A glycine, with no side chain to shield its backbone, sits in a loop between helices at the heart of this site. The target is a lipocalin/cytosolic fatty-acid binding domain-containing protein from Calicophoron daubneyi, and the binder is a nanobody.

Target sequence: MSKFAGTWKFVSNENLEELLTAIGMNEDFIAKSRDDKPTMIIAVSDNDIHMRTEGWTGNLDENLTFDVCSEHKLPSGETYQVTITKESDTRMKAVFTGTATPGHTIYEIRGNELHVSTTAGGVTGKSIFVKS

Starting nanobody: QVQLVESGGGLVQAGGSLRLSCTASGRTSSLSSMAWFRQAPGKEREFLATVFWDSGRTYYMDSVKGRFTISRDKGKNTVYLQMDSLKPEDTAVYYCTANLKEPPGKLYWGQGTQVTVSS

The two are predicted to dock like this:
Amino acid sequence: MSKFAGTWKFVSNENLEELLTAIGMNEDFIAKSRDDKPTMIIAVSDNDIHMRTEGWTGNLDENLTFDVCSEHKLPSGETYQVTITKESDTRMKAVFTGTATPGHTIYEIRGNELHVSTTAGGVTGKSIFVKS
Amino acid sequence: QVQLVESGGGLVQAGGSLRLSCTASGRTSSLSSMAWFRQAPGKEREFLATVFWDSGRTYYMDSVKGRFTISRDKGKNTVYLQMDSLKPEDTAVYYCTANLKEPPGKLYWGQGTQVTVSS
């Protein structure tokens, strides 16, 4: 069973406001994000991963196949590409391209914590979750 | 769509100052924010500062905080970057960006203006 699988409760974030600002999110969204305490729900199979993030700012479902570039659409109709790679039993990296602010997210298990770091526009925002 | 035109770049001695301007045209009635990025030779684009259009609230990266000041003139659809105490490592192409209220997360980019700081 993958160490990533399970339900993860929000603990804290760092530089989230700076990251959201750098990628062009509007001020109202950023303000709502300050008080958000999202839950991540992760399911992993041999080749696939499903990540659901639930929060006050909205819910997000991501279905990815490891090492396969998949196309996704923004609400604007614009497309972007994501490839997620398992670097170890405790570390995954998702790379985003084809958008105006390309970047990556690192998912890392440290004990009972999930550390999620997103870098875009030269800014890194971090979130910590704990397994419930 | 939004078009962005930067101006005010040039050559300046270390310790000097420059003021960059960027004027937005097109669908400017829904501007959410305007911002500055830079890209030094061989480096990735780096976010510097943002001003939110309606509130006037600003954000700065630590690398420029205290030396650079972002401001806007809503009537002219123009954002400014006042750059003081310039260092040779500030040499880069400076880009103006804009974001609209809808859809969020899409940045429009100017063509850039060169800033060169000599020692």

Numbering runs sequentially along each chain, with no antibody scheme. That glycine is the target's G24, which meets the binder's CDR3, while CDR2 faces the helices carrying the target's E17 and E27. All structures and changes in binding here are computed, and none is measured. Each mutant is built on and compared with the incumbent, the best design so far.

## Mutant 1

Is R57→F in CDR2 a gain, a loss or a wash?

Prediction: A loss. The binder's R57 forms salt bridges with the target's E17 and E27, despite lying near its positive R34. Phenylalanine cannot pair with these acids, which probably explains why the mutant finds no reliable pose.

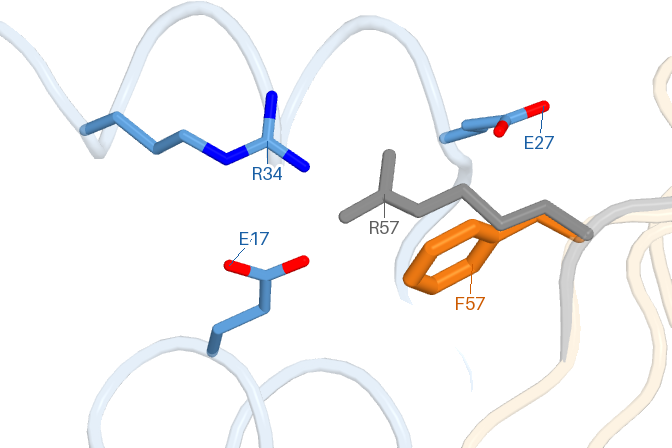
R57→F overlaid on the earlier pose near the target's E17, E27 and R34, with the old side chain gray, the new one orange and target residues blue. In every panel, a dashed line is a polar contact in that particular model; the text goes by what most predictions agree on, which may be fewer bonds.

## Mutant 2

Which label fits R57→Y, Y59→H and L107→N together: beneficial, detrimental or neutral?

Prediction: Detrimental. The arginine's charge goes again, along with Y59's contact with the target's E17 and CDR3 L107's with G24. The mutant cannot be placed with confidence, and the blame cannot be divided.

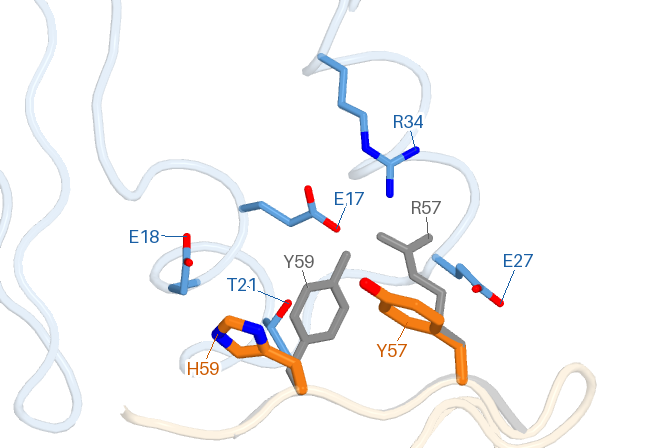
R57→Y and Y59→H overlaid on the earlier pose near the target's E17, E27 and R34.

## Mutant 3

Would F52→Y in CDR2 with P104→A in CDR3 improve on the incumbent?

Prediction: No, a setback. F52 rests against the target's E27 and I30, while P104 grazes G24 and N26. The new pose is uncertain. The added hydroxyl may fit poorly, or alanine may loosen the loop.

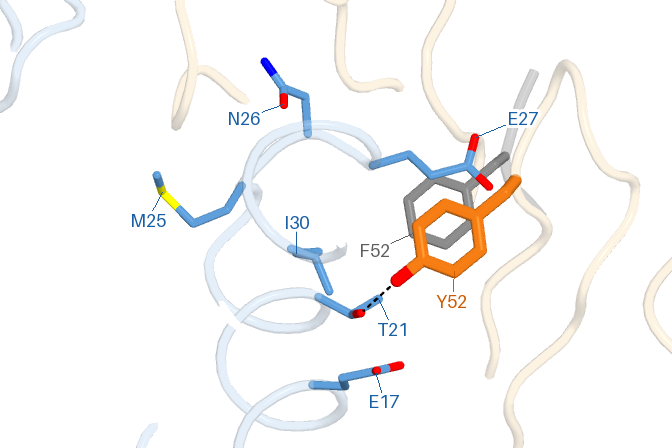
F52→Y near the target's T21, E27 and I30.

## Mutant 4

How does predicted affinity respond to F52→E with P104→I?

Prediction: It falls, and no dependable pose emerges. Glutamate would replace a ring against the target's I30 with a negative charge beside E27. That is plausibly unfavorable, though the lost proline may matter too.

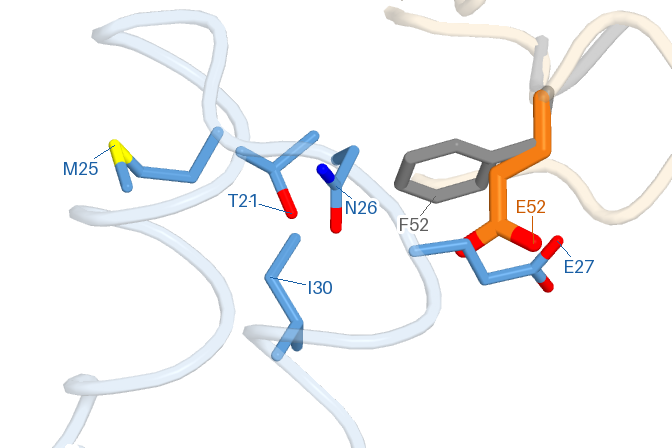
F52→E overlaid on the earlier pose near the target's E27 and I30.

## Mutant 5

Gain, loss or wash for F52→T with P103→Y?

Prediction: A loss. Threonine is probably too short to cover the target's E27 and I30, and tyrosine adds bulk where CDR3's P103 meets the target's S76. With the pose unresolved, either could be responsible.

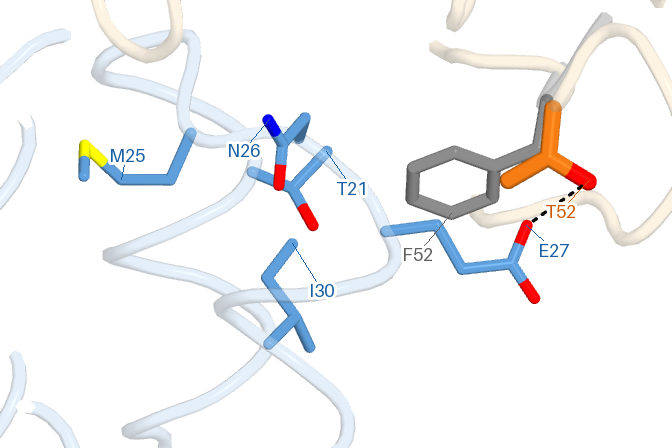
F52→T near the target's E27 and I30.

## Mutant 6

Is the combination F52→M, G105→F and L107→M beneficial, detrimental or neutral?

Prediction: Detrimental, with no trustworthy pose. The binder's G105 hydrogen-bonds backbone to backbone with the target's G24, and a ring could obstruct so close an approach. The methionines stay hydrophobic but change the shapes offered to the target's I30 and G24.

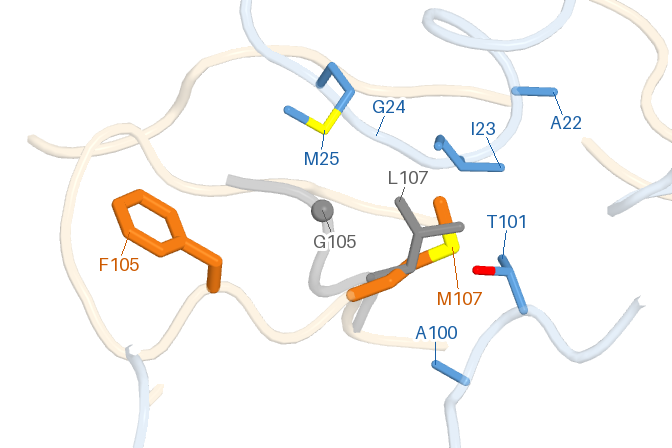
L107→M and G105→F overlaid on the earlier pose near the target's I23, G24 and M25.

## Mutant 7

Would a mutant carrying F52→S, P104→V and K106→Y be an upgrade?

Prediction: No, a step back. Serine removes the ring lying against the target's E27 and I30. In CDR3, P104 and K106 start with only glancing contacts, the latter with the target's E78. No convincing pose shows what the replacements do.

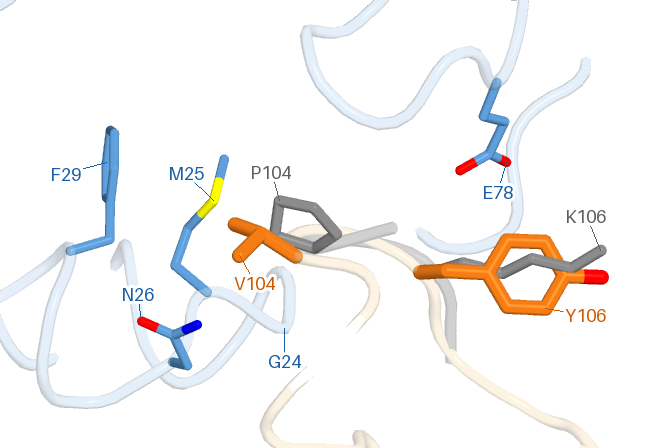
P104→V and K106→Y near the target's G24, N26 and E78.

## Mutant 8

What happens to predicted affinity with Y59→W and G105→A?

Prediction: It drops, and the placement becomes doubtful. Tryptophan enlarges the ring touching the target's E17, while alanine adds a methyl beside the backbone bond to G24. Crowding at either spot is possible.

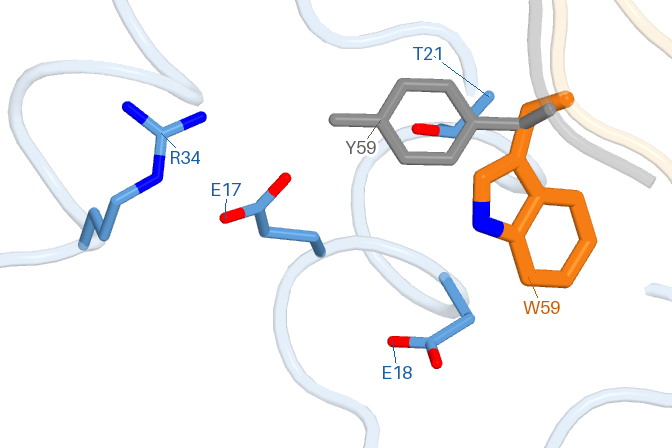
Y59→W near the target's E17, E18, T21 and R34.

## Mutant 9

Is K106→Y alone a gain, a loss or a wash?

Prediction: A gain. Lysine only brushes the target's E78, whereas tyrosine settles against both L74 and E78. A broad ring apparently serves better here than a loosely engaged charge, so mutant 7's loss probably comes from its other mutations. This mutant becomes the incumbent.

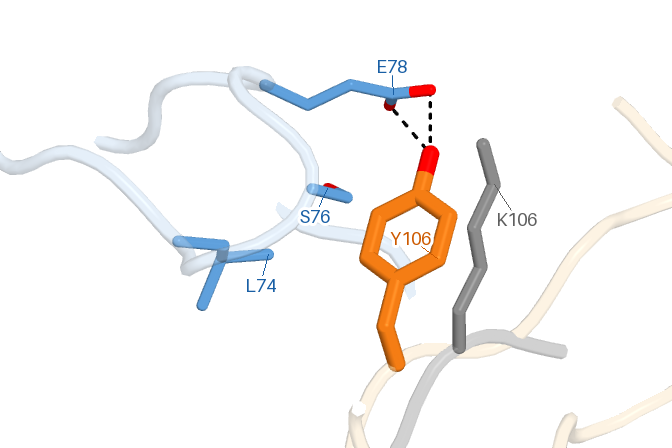
K106→Y near the target's L74, S76 and E78.

## Mutant 10

How would you label S55→G with G105→N: beneficial, detrimental or neutral?

Prediction: Strongly detrimental. Glycine removes the hydroxyl through which CDR2's S55 hydrogen-bonds to the target's E27, and asparagine may disturb the backbone pairing with G24. The mutant has no reliable pose, and neither mutation is tested alone.

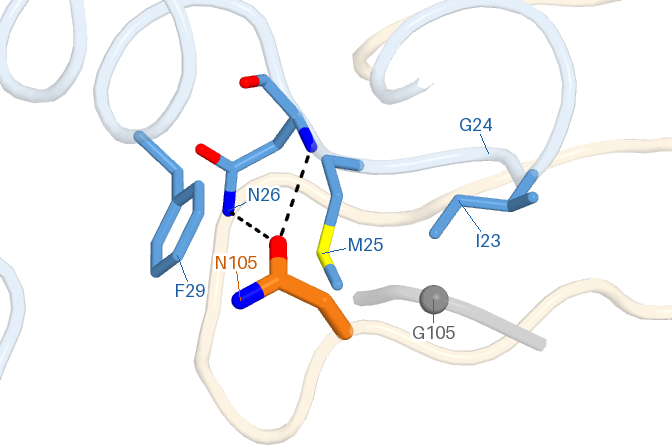
G105→N near the target's I23, G24 and M25.

## Mutant 11

Would swapping the incumbent for the F52→D, Y59→I mutant help?

Prediction: No, a large setback. Aspartate would put a negative charge beside the target's E27, and isoleucine removes the ring that now lies against the target's E18 and T21. Repulsion and lost packing could both contribute to the uncertain pose.

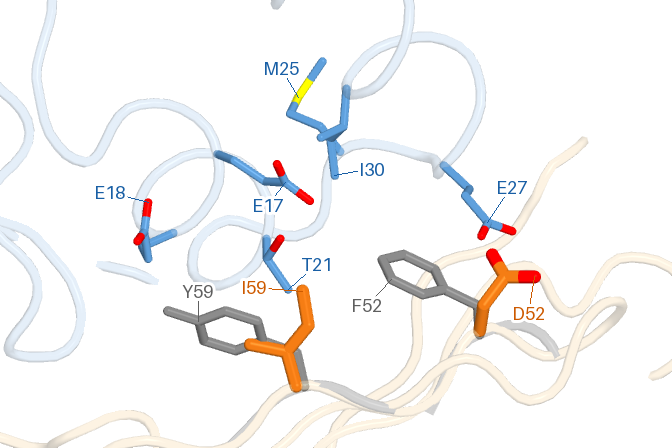
Y59→I and F52→D overlaid on the earlier pose near the target's E18, T21, E27 and I30.

## Mutant 12

Which way does predicted affinity move with Y59→R and P103→L?

Prediction: It rises sharply. Tyrosine touches the target's E18 and T21. Arginine keeps the T21 contact and forms a salt bridge with E17, despite the target's R34 nearby. L103 meets the target's S76 as proline does, and the binder's L107 loses its contact with G24. The salt bridge is the clearest new feature, but the mutations share the credit, and both join the incumbent.

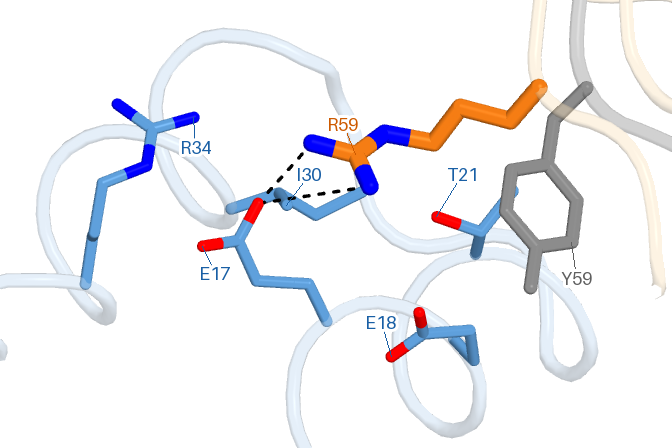
Y59→R near the target's E17, E18, T21 and R34.

## Mutant 13

Gain, loss or wash for D54→E in CDR2?

Prediction: A wash. Neither acid stays in touch with the target, so the extra length seems to have nothing to reach. The incumbent keeps D54.

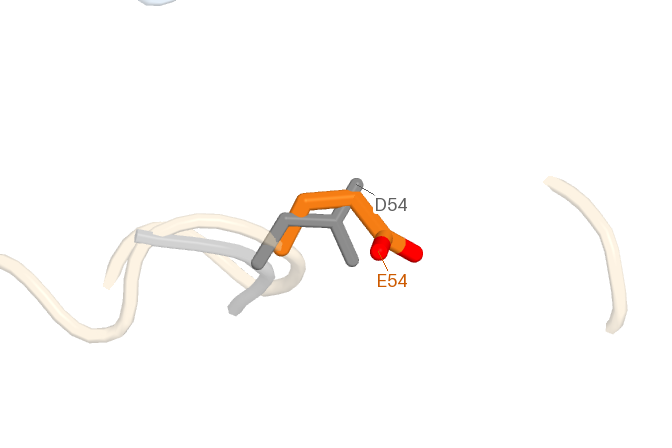
D54→E, with no target residue close enough to be drawn.

## Mutant 14

Is the reversal R59→Y beneficial, detrimental or neutral?

Prediction: Detrimental. Tyrosine lies against the target's E17, E18 and T21 but cannot form the salt bridge with E17. Because L103 stays, this isolates a contribution from R59. Pairing with the acid appears to outweigh both the ring's packing and any repulsion from the target's R34.

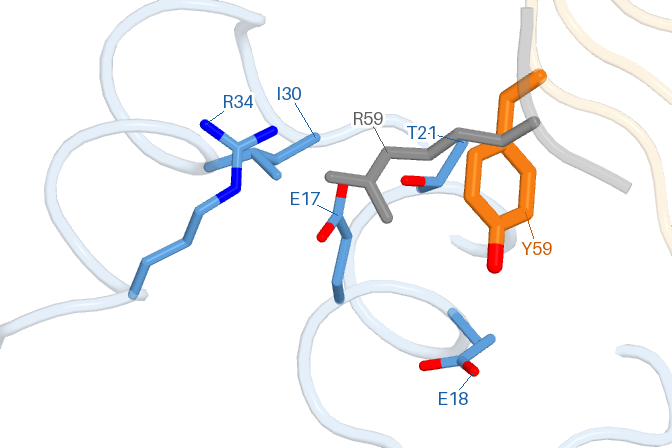
R59→Y near the target's E17, E18, T21 and R34.

## Mutant 15

Would N99→L with G105→S, both in CDR3, improve on the incumbent?

Prediction: No, a major setback. N99 touches the target's G24 and hydrogen-bonds to its backbone, which a leucine side chain cannot do. Serine adds bulk where G105 bonds to the same residue. Without a dependable pose, the effects cannot be separated.

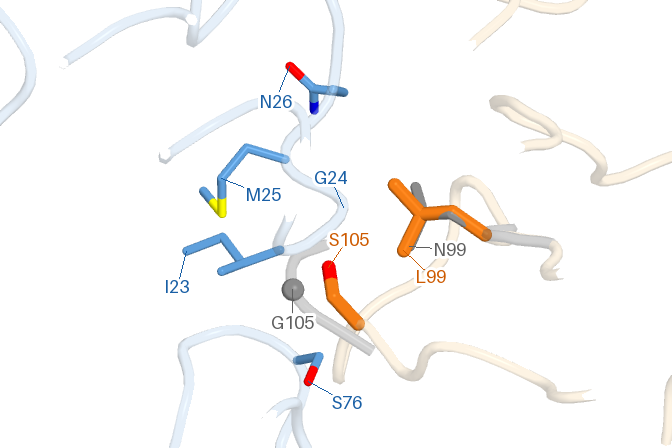
G105→S and N99→L overlaid on the earlier pose near the target's G24 and M25.

## Mutant 16

How does predicted affinity change with R57→Q and R59→Y?

Prediction: It falls steeply. The binder gives up the charges that pair R57 with the target's E27 and R59 with E17. R59→Y alone costs less and retains a pose, whereas this mutant has no credible one, suggesting that R57's charge matters in its own right.

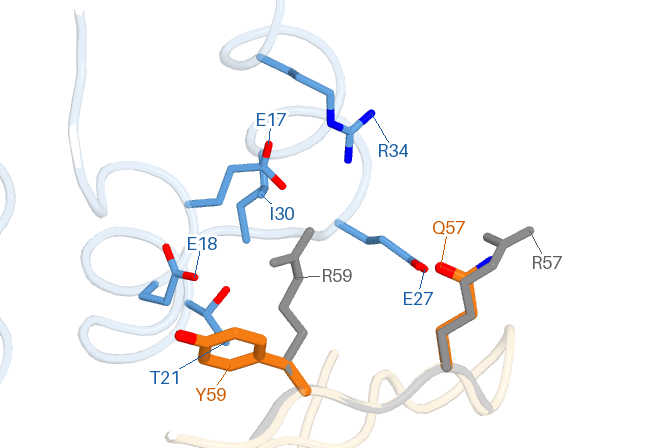
R59→Y and R57→Q overlaid on the earlier pose near the target's E17, E27 and R34.

## Mutant 17

Do L31→I in CDR1 and N99→S and L100→E in CDR3 add up to a gain, a loss or a wash?

Prediction: A gain. Positions 31 and 100 make no lasting target contact before or after, and S99 only skims the target's G24, giving up asparagine's hydrogen bond. These local contacts do not explain the result.

Elsewhere, the binder's Y106 leaves the target's E78, meets A22 and hydrogen-bonds to the backbone of T21. Framework F37 gains contact with the target's T101, while L107 loses its contact with I23. CDR3 may be seated better, though no single mutation can be credited. All three are carried forward.

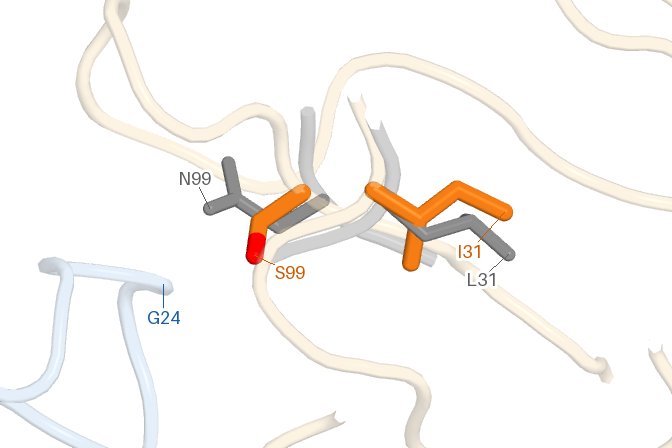
N99→S and L31→I, with the target's G24.

## Mutant 18

Which label suits K101→Q with P104→I in CDR3: beneficial, detrimental or neutral?

Prediction: Strongly detrimental. Q101 keeps lysine's backbone hydrogen bond to the target's N26, but I104 only grazes M25 and S76, where proline sits against M25. The binder's G105 loses its bond to G24, and Y106 loses its hold on T21 and A22.

New contacts, from the binder's S99, Y106 and L107 to the target's G24, E78 and I23 respectively, apparently fail to compensate. Proline may brace the loop, although K101→Q could also contribute.

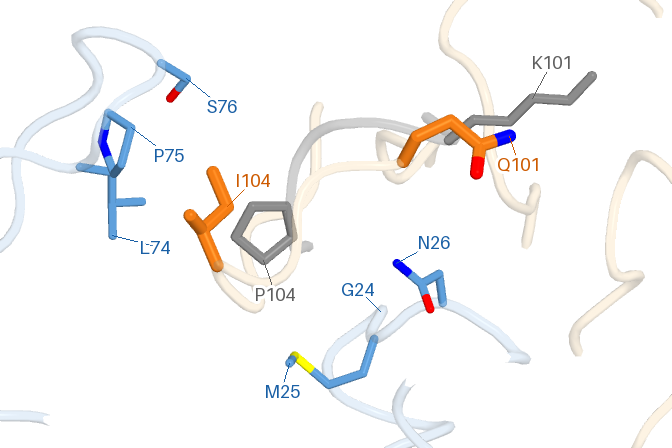
P104→I and K101→Q near the target's G24, M25, N26 and S76.

## What the target wants

The best design overall is mutant 17, carrying L31→I, Y59→R, N99→S, L100→E, P103→L and K106→Y. It is predicted to bind far better than the starting nanobody, with a confidently modelled interface.

Final sequence: QVQLVESGGGLVQAGGSLRLSCTASGRTSSISSMAWFRQAPGKEREFLATVFWDSGRTRYMDSVKGRFTISRDKGKNTVYLQMDSLKPEDTAVYYCTASEKELPGYLYWGQGTQVTVSS

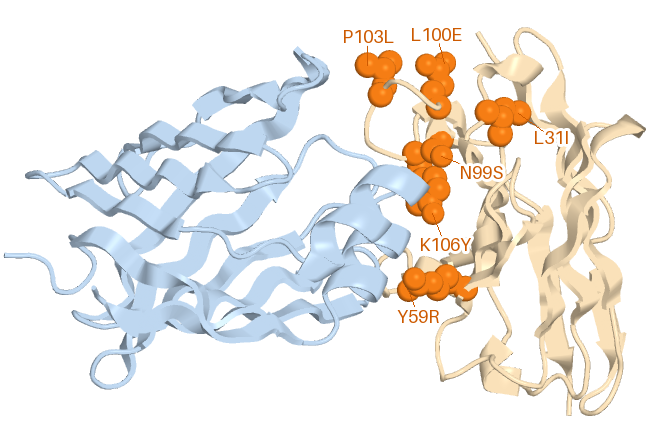
The final complex, with the target pale blue, the binder pale orange and side chains that differ from the start as orange spheres.

Along the helices, the predictions favor arginines at binder positions 57 and 59, paired with the target's E27 and E17 respectively. The best design also keeps S55 hydrogen-bonded to E27 and F52 against E27 and I30. Every replacement of F52 fares worse, though always alongside other mutations.

Around the target's G24, the predictions favor a CDR3 shaped for backbone hydrogen bonds: G105 to G24, K101 to N26 and the Y106 side chain to T21. Tyrosine at 106 helps on its own and finally lies along the target's A22, I23 and G24, while P104 meets M25 and L103 meets S76. The untested framework residues F37, F47, M61 and W109 supply hydrophobic contacts with the target's T101, A22, V123 and A100 respectively, and F47 also pairs backbones with G121.

The predictions argue against neutralizing either arginine or placing an acid at 52. They also discourage giving position 105 a side chain or replacing P104, although that evidence comes only from combined mutations.